Substitutions in an antibody Fv modelled against a Cro/C1-type helix-turn-helix domain protein

The target is a Cro/C1-type helix-turn-helix domain protein from unclassified Caudoviricetes.

Target sequence: MKSNKMNIPVSINVCCAKHGKSKKEFAEFLGIKSQTLSNWLGGRTKPNIFQLEMMAAFFEMTIDEFIKIGA

Starting Fv, with heavy and light chains each numbered sequentially: VH: EVQLVESGGGLIQPGGSLRLSCAASGFTFETVLMSWVRQAPGKGLEWVSVIYSEILILYADSVKGRFTISRDNSKNTLYLQMSSLRAEDTAVYYCARKTAYGLLYWGQGTMVTVSS VL: DIQMTQSPFTLSASVGDRVTITCRASQSVSNLLNWYQQKPGKAPKLLIYAVSKLQSGVPSRFSGSESGTDFTLTISSLQPEDFATYYCQQFYGFILTFGQGTKVEIK

Predicted starting complex, target first:
């Protein structure tokens, strides 16, 4: 996790904007609280692999495609 | 045009096994959530399972340990392997594509009857 | 463990009537509540998602609302094609729960 090959906050922000989805809609789909999403976006905590899969599923793309958007 | 076509239903004895298939077309199958929902005759809808990948799979408590959901993205096909079948598993089984908003596309259903 | 309780089980109404169906959640859900319509012998069809948003192609006579843990589907002027069974459904993350259904019969 010292690699710079992925940037999940950027992937989230770009995909929400690109697909016309609010951060609220995104958090509700994942079944998480707004504070959890805020912590991810601010870099205070990191999502696990299961949660990354859920993000990719929300945007209907592969997990590789989702991660690459932030890279 | 999105199409979902279930097959593999039939009459089976209690304790038996059966595999359902759902052929999908009209969308990029590998990137979407797929779900099974069942409906016993004259009863309401009951969610059974959802799959995105080998990692993201969830089951209803009523079927955990007896049913296995899977998908073959190269064949655009969703599966439900049912085992240790019981009379209460008797239902029409629907294949559905889950979007961020709900179960948007549904198949016609396939009937599973578990009876002696 | 979220349970959805619908009422009434059966409702008889005339064409033109305002019809109201209620769904109660056992605990508060965000705005992840949907309504489906199912006609005999057919698969369900998504009508309303996120409490009040109409799915594409759904007539504007359908609407949804919430008050606390109570959610309401309203048909403002019932039409002959609205004879069906209606289900509420919540999901939280990826787990889905349906209400038991409300059958709407045309007098």

All structures and binding outcomes described here are computed predictions, not assay measurements.

Against the target, the heavy Y52V + light L32F variant is predicted to perform far worse than the starting design. Heavy Y52 packs against target E53, A56 and A57 and hydrogen-bonds to the M61 backbone, while light L32 rests on target E28. The variant yields no reliable binding pose. Valine lacks the reach and polar group of tyrosine, but either substitution could be responsible.

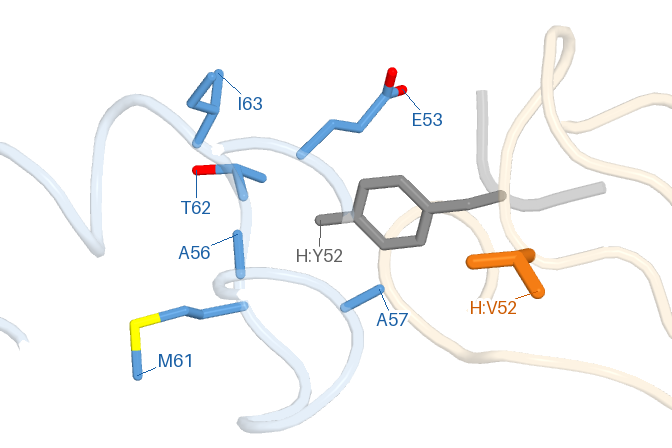
Heavy Y52V beside target E53, A56, A57 and M61, with the old side chain gray, the new one orange and target residues blue. Here and below, any dashes link polar atoms that lie close in one sampled model; some don't hold up in repeat predictions, and the text doesn't count them.

The heavy T99S variant performs worse in the model than the starting design, which remains the best design so far. Threonine and serine both only graze target E60, so the contacts do not explain the difference.

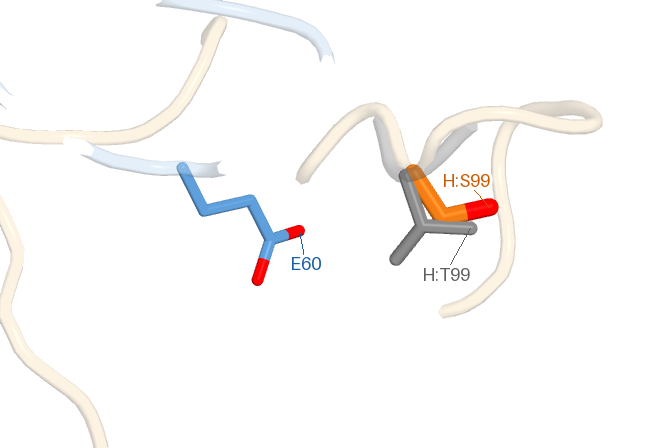
Heavy T99S near target E60.

The heavy L56Y + heavy A100G + light Y92P variant is compared with the same design, and its predicted binding is judged far worse. Heavy L56 lies against target F50, E53 and M54, whereas tyrosine keeps only M54. Heavy G100 trades packing on target F58 for a backbone hydrogen bond to E60, and light P92 loses target G31. New hydrogen bonds form elsewhere, but heavy V32 and L33 lose their packing and heavy R97 its salt bridge to target E60, which may outweigh those gains.

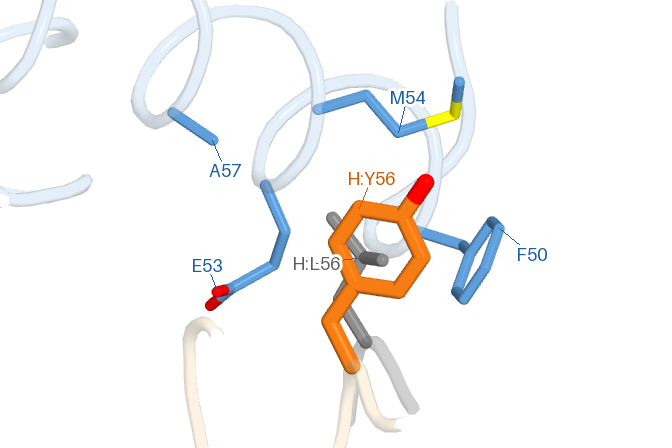
Heavy L56Y with target F50, E53, M54 and A57.

The heavy E30R + light F94L variant is predicted to perform better than the best design so far, and both substitutions are carried forward. Heavy R30, like the glutamate, brushes target T62, and it also approaches E65, where a positive charge should be more welcome. Light L94 retains the hydrophobic contacts with target F29 and M54 but gives up A57, and heavy L56 loses target F50. The gain cannot be assigned to either substitution alone.

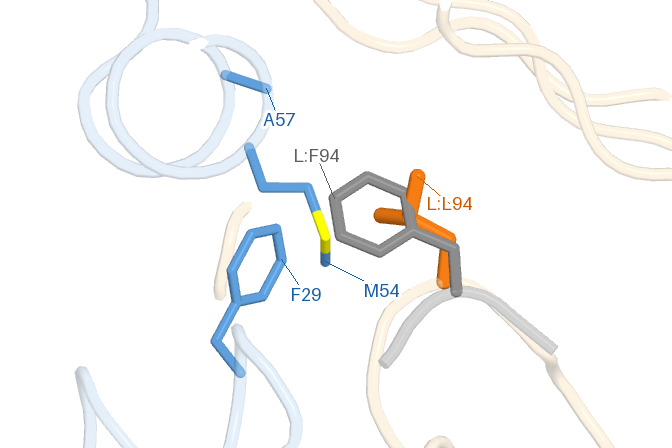
Light F94L with target F29, M54 and A57.

The light V29I + light N31K + light F91Q variant performs better in the model than the best design so far, and all three substitutions are kept. Light position 29 has no persistent target contact before or after. Light K31 packs against target E28, which asparagine only skims, plausibly helped by its length and opposite charge. Light Q91 grazes target F29, where light F91 had by now no stable contact, and heavy A100 gains packing on the same ring. The individual contributions are unresolved.

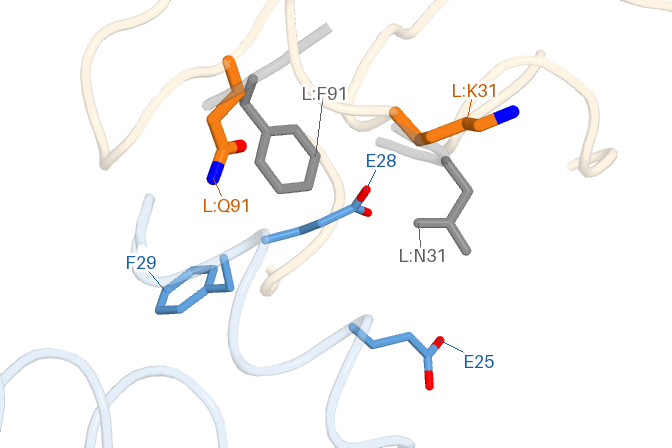
Light N31K and light F91Q with target E25, E28 and F29.

For the light G93Q variant, predicted binding is judged far worse than that of the best design so far. Glycine sits at the edge of target F29 and M54, and with glutamine no dependable pose emerges. There may be no room for a long side chain, or the loop may need a backbone conformation that favors glycine.

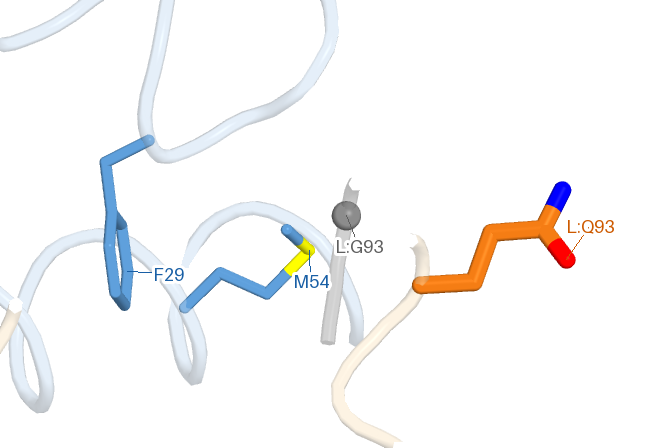
Light G93Q near target F29 and M54.

Against the target, the heavy Y101N variant is predicted to perform worse than the best design so far. Tyrosine hydrogen-bonds to target K21 and E25, while the shorter asparagine reaches only K21. Light S30 gains a hydrogen bond to target E28, but light K31 loses its packing there. The span of the tyrosine probably matters.

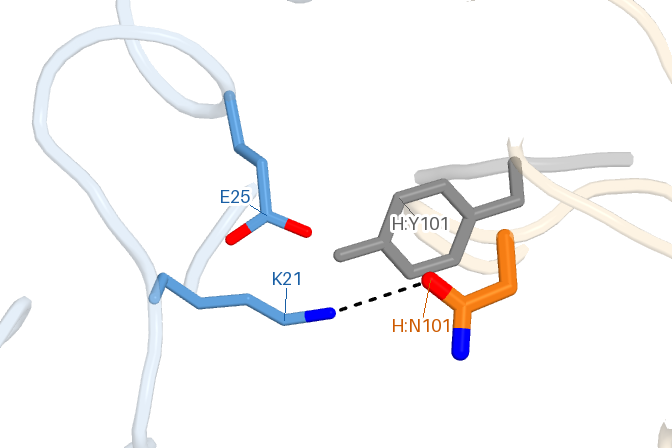
Heavy Y101N with target K21 and E25.

The heavy L33G + heavy L56Y variant performs far worse in the model than the best design so far. Heavy L33 covers target F29 and A57, and heavy L56 lies on target E53 and M54. The variant has no reliable pose. Glycine removes a nonpolar side chain and tyrosine adds bulk, and either could spoil the fit.

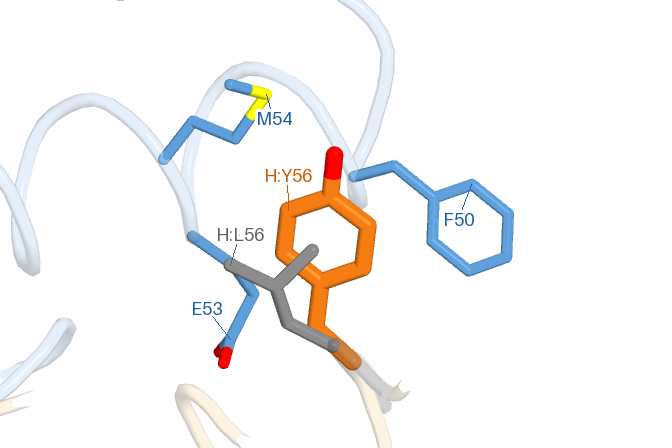
Heavy L56Y, overlaid on the earlier design's pose, with target F50, E53 and M54.

The heavy T31V + heavy L33V + light L32D variant is set against the best design so far, and its predicted binding is far worse. No convincing complex is obtained. Valine lacks the hydroxyl of heavy T31, a residue that hydrogen-bonds to the target E60 backbone and packs on E60 and M61. It is also shorter than heavy L33, which reaches target F29 and A57. Light D32 puts a negative charge where leucine grazes target E28 and F29. Any of these could contribute.

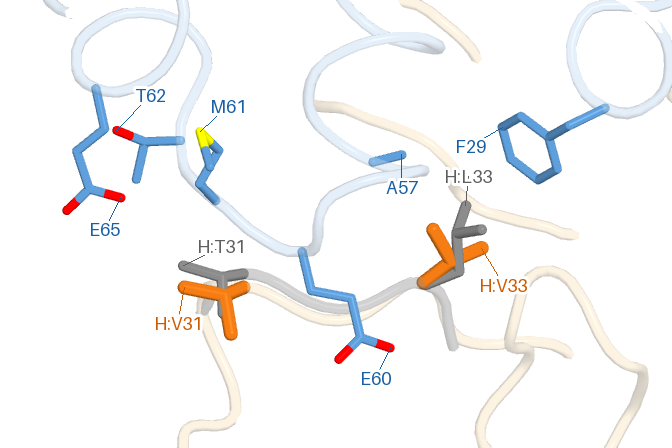
Heavy T31V and heavy L33V, overlaid on the earlier pose, with target F29, A57, E60 and M61.

The heavy V32L + heavy L56D variant is predicted to perform far worse than the best design so far. Heavy V32 rests on target E60 and heavy L56 on target E53 and M54, but the variant cannot be placed with confidence. Aspartate would be expected to repel target E53 and pack poorly on methionine, although the larger residue at heavy 32 may also interfere.

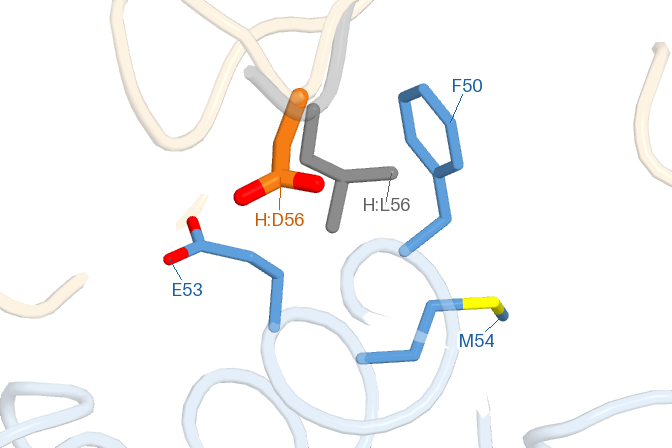
Heavy L56D, overlaid on the earlier pose, with target F50, E53 and M54.

The light L94Y variant performs far worse in the model than the best design so far. Leucine packs against target F29 and M54, and tyrosine gives no trustworthy pose. Earlier designs accommodate phenylalanine here, so the added hydroxyl, in a nonpolar site, is a likelier cause than the ring itself.

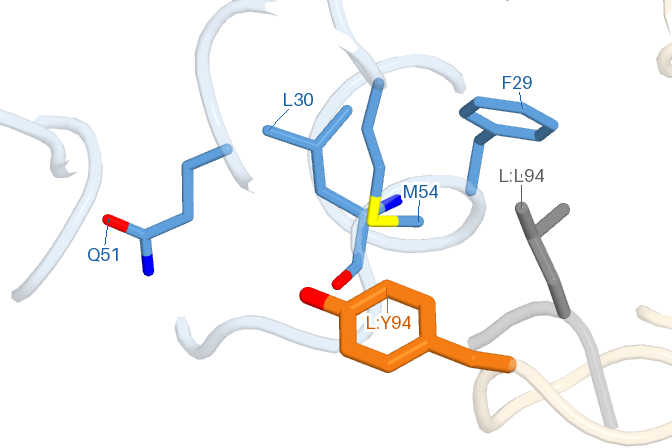
Light L94Y, overlaid on the earlier pose, with target F29, L30, Q51 and M54.

For the heavy Y52H variant, predicted binding is judged better than that of the best design so far, and the substitution is carried forward. Histidine preserves the packing on target A56 and A57 and the hydrogen bond to the M61 backbone, and it hydrogen-bonds to E53 where tyrosine only packs. A compact ring with two polar nitrogens appears to suit this site, even though heavy T31 loses packing on target E60 and light K31 on target E28.

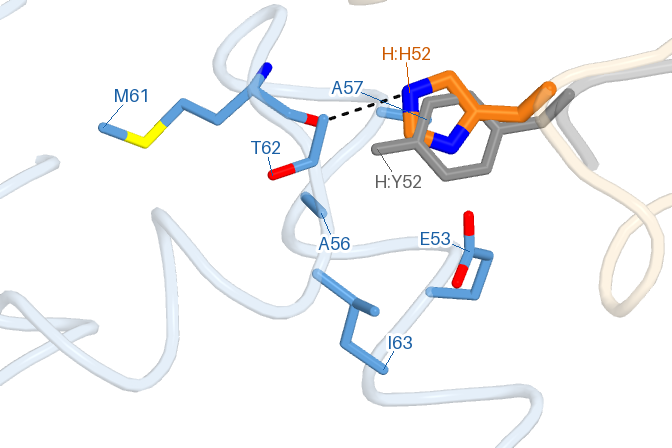
Heavy Y52H with target E53, A56, A57 and M61.

Against the target, the heavy S53E + heavy Y101F + light L32W variant is predicted to perform far worse than the best design so far. It has no dependable pose. Heavy S53 hydrogen-bonds to target E53, so glutamate would bring like charges together. Phenylalanine lacks the hydroxyl that lets heavy Y101 bond to target K21 and E25, and tryptophan adds bulk where light L32 skims target E28 and F29. These possible causes cannot be separated.

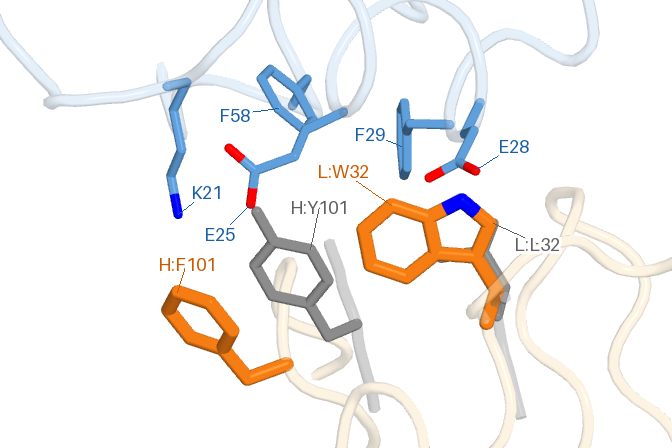
Light L32W and heavy Y101F, overlaid on the earlier pose, with target K21, E25, E28 and F29.

The heavy T31Y + light L94S variant performs worse in the model than the best design so far. Heavy Y31 spreads across target E60, M61, T62 and E65 and hydrogen-bonds to E65. However, the threonine's bond to the E60 backbone is lost, as is the salt bridge that heavy R30 now makes with target E65. Light S94 exchanges packing on target F29 and M54 for a main-chain hydrogen bond with F29. The new contacts apparently fail to compensate.

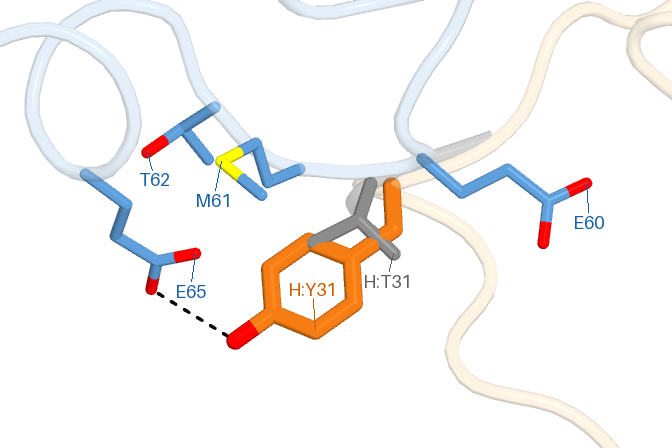
Heavy T31Y with target E60, M61, T62 and E65.

The heavy I55L variant is compared with the best design so far, and its predicted binding is judged about equivalent. Both isomers pack on target I49 and E53, suggesting that branching matters little here. Light K31 regains its contact with target E28, but the substitution is not kept.

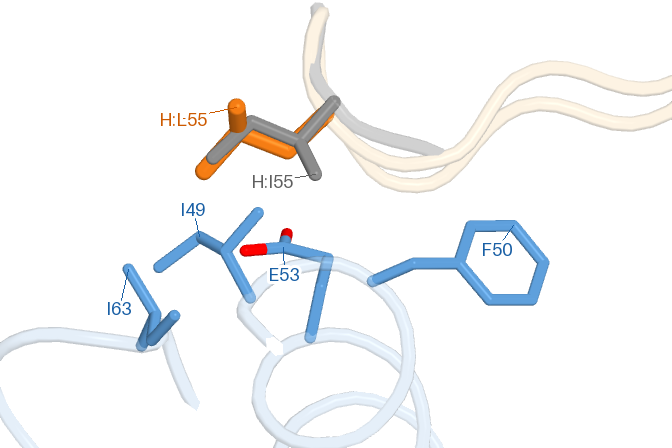
Heavy I55L with target I49, F50 and E53.

The heavy R30Y + heavy L33N variant is predicted to perform far worse than the best design so far. Heavy Y30 packs on target T62 and replaces the salt bridge to E65 with a hydrogen bond. Heavy N33 stays on target A57 and bonds to its backbone but loses F29. Heavy T31 and V32 also lose their hold on target E60, and heavy I55 on I49, despite new light-chain contacts with target F29 and G31. Hydrogen bonds seem a poor exchange for the charge pairing and nonpolar packing.

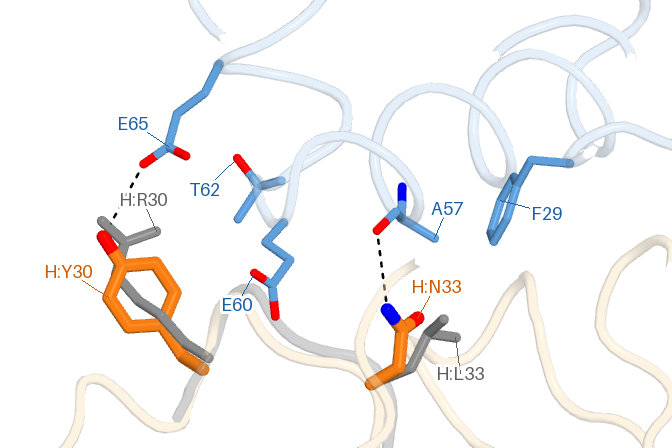
Heavy L33N and heavy R30Y with target F29, A57, T62 and E65.

The heavy R30T + heavy L33V + heavy Y101S variant performs far worse in the model than the best design so far. Heavy T30 no longer reaches target E65, heavy V33 keeps target A57 but not F29, and heavy S101 leaves target K21 and E25. Heavy I55 and A100 also lose target I49 and F29, respectively. Each new side chain is shorter, so the decline probably reflects a combined loss of reach.

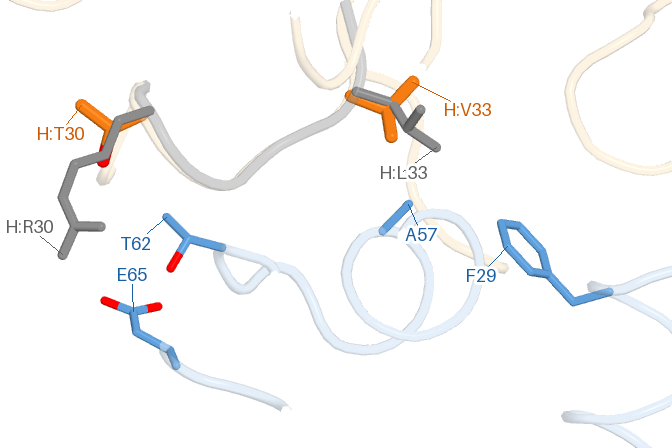
Heavy L33V and heavy R30T with target F29, A57, T62 and E65.

For the heavy I55L + heavy R97N + heavy A100G variant, predicted binding is judged far worse than that of the best design so far. Heavy N97 loses the salt bridge to target E60. Heavy G100 gives up packing on target F29 and F58 and only grazes E60, while heavy L55 keeps target E53 but not I49. Because heavy I55L alone is about neutral, one or both of the other substitutions are the likely cause.

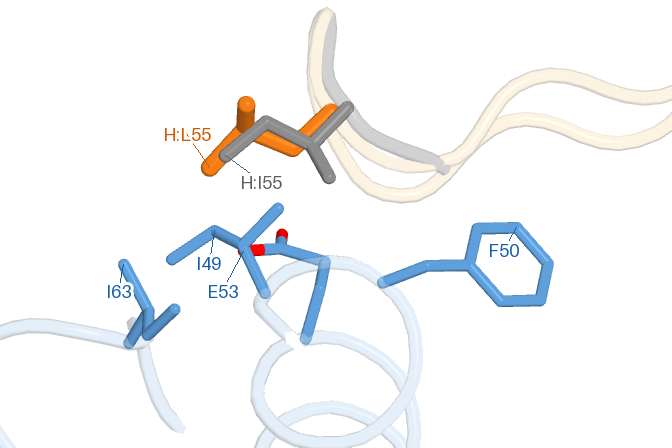
Heavy I55L with target I49, F50 and E53.

The best design overall carries heavy E30R + heavy Y52H + light V29I + light N31K + light F91Q + light F94L. It is predicted to bind far better than the starting design, and its interface is modelled with confidence.

Final sequence: VH: EVQLVESGGGLIQPGGSLRLSCAASGFTFRTVLMSWVRQAPGKGLEWVSVIHSEILILYADSVKGRFTISRDNSKNTLYLQMSSLRAEDTAVYYCARKTAYGLLYWGQGTMVTVSS VL: DIQMTQSPFTLSASVGDRVTITCRASQSISKLLNWYQQKPGKAPKLLIYAVSKLQSGVPSRFSGSESGTDFTLTISSLQPEDFATYYCQQQYGLILTFGQGTKVEIK

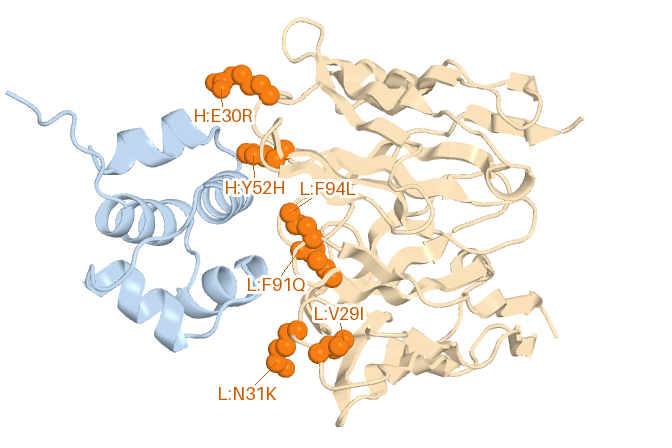
The final complex, with the target pale blue, the Fv pale orange and side chains that differ from the start as orange spheres.

The predictions favor a binder that covers the target's nonpolar helical surface with modest hydrophobic side chains. Heavy L33 lies on target F29 and A57, heavy A100 on F29 and F58, heavy L56 on F50, E53 and M54, and light L94 on F29 and M54. Heavy 55 accepts isoleucine or leucine against target I49 and E53.

Around this surface, the models favor positive charges and hydrogen-bond donors facing the target's glutamates. Heavy R30 pairs with target E65 and heavy R97 with E60, where heavy T31 binds the backbone and heavy V32 packs. Heavy H52 and S53 bond to target E53, the histidine also reaching the M61 backbone, and heavy Y101 spans target K21 and E25.

Single substitutions most clearly support heavy H52, and argue against glutamine at light 93, tyrosine at light 94, asparagine at heavy 101 and serine at heavy 99. With less certainty, since the evidence comes from combined substitutions, the predictions also disfavor acidic residues near target E28 or E53, smaller or polar residues at heavy 33, tyrosine at heavy 56, glycine at heavy 100 and loss of either arginine salt bridge.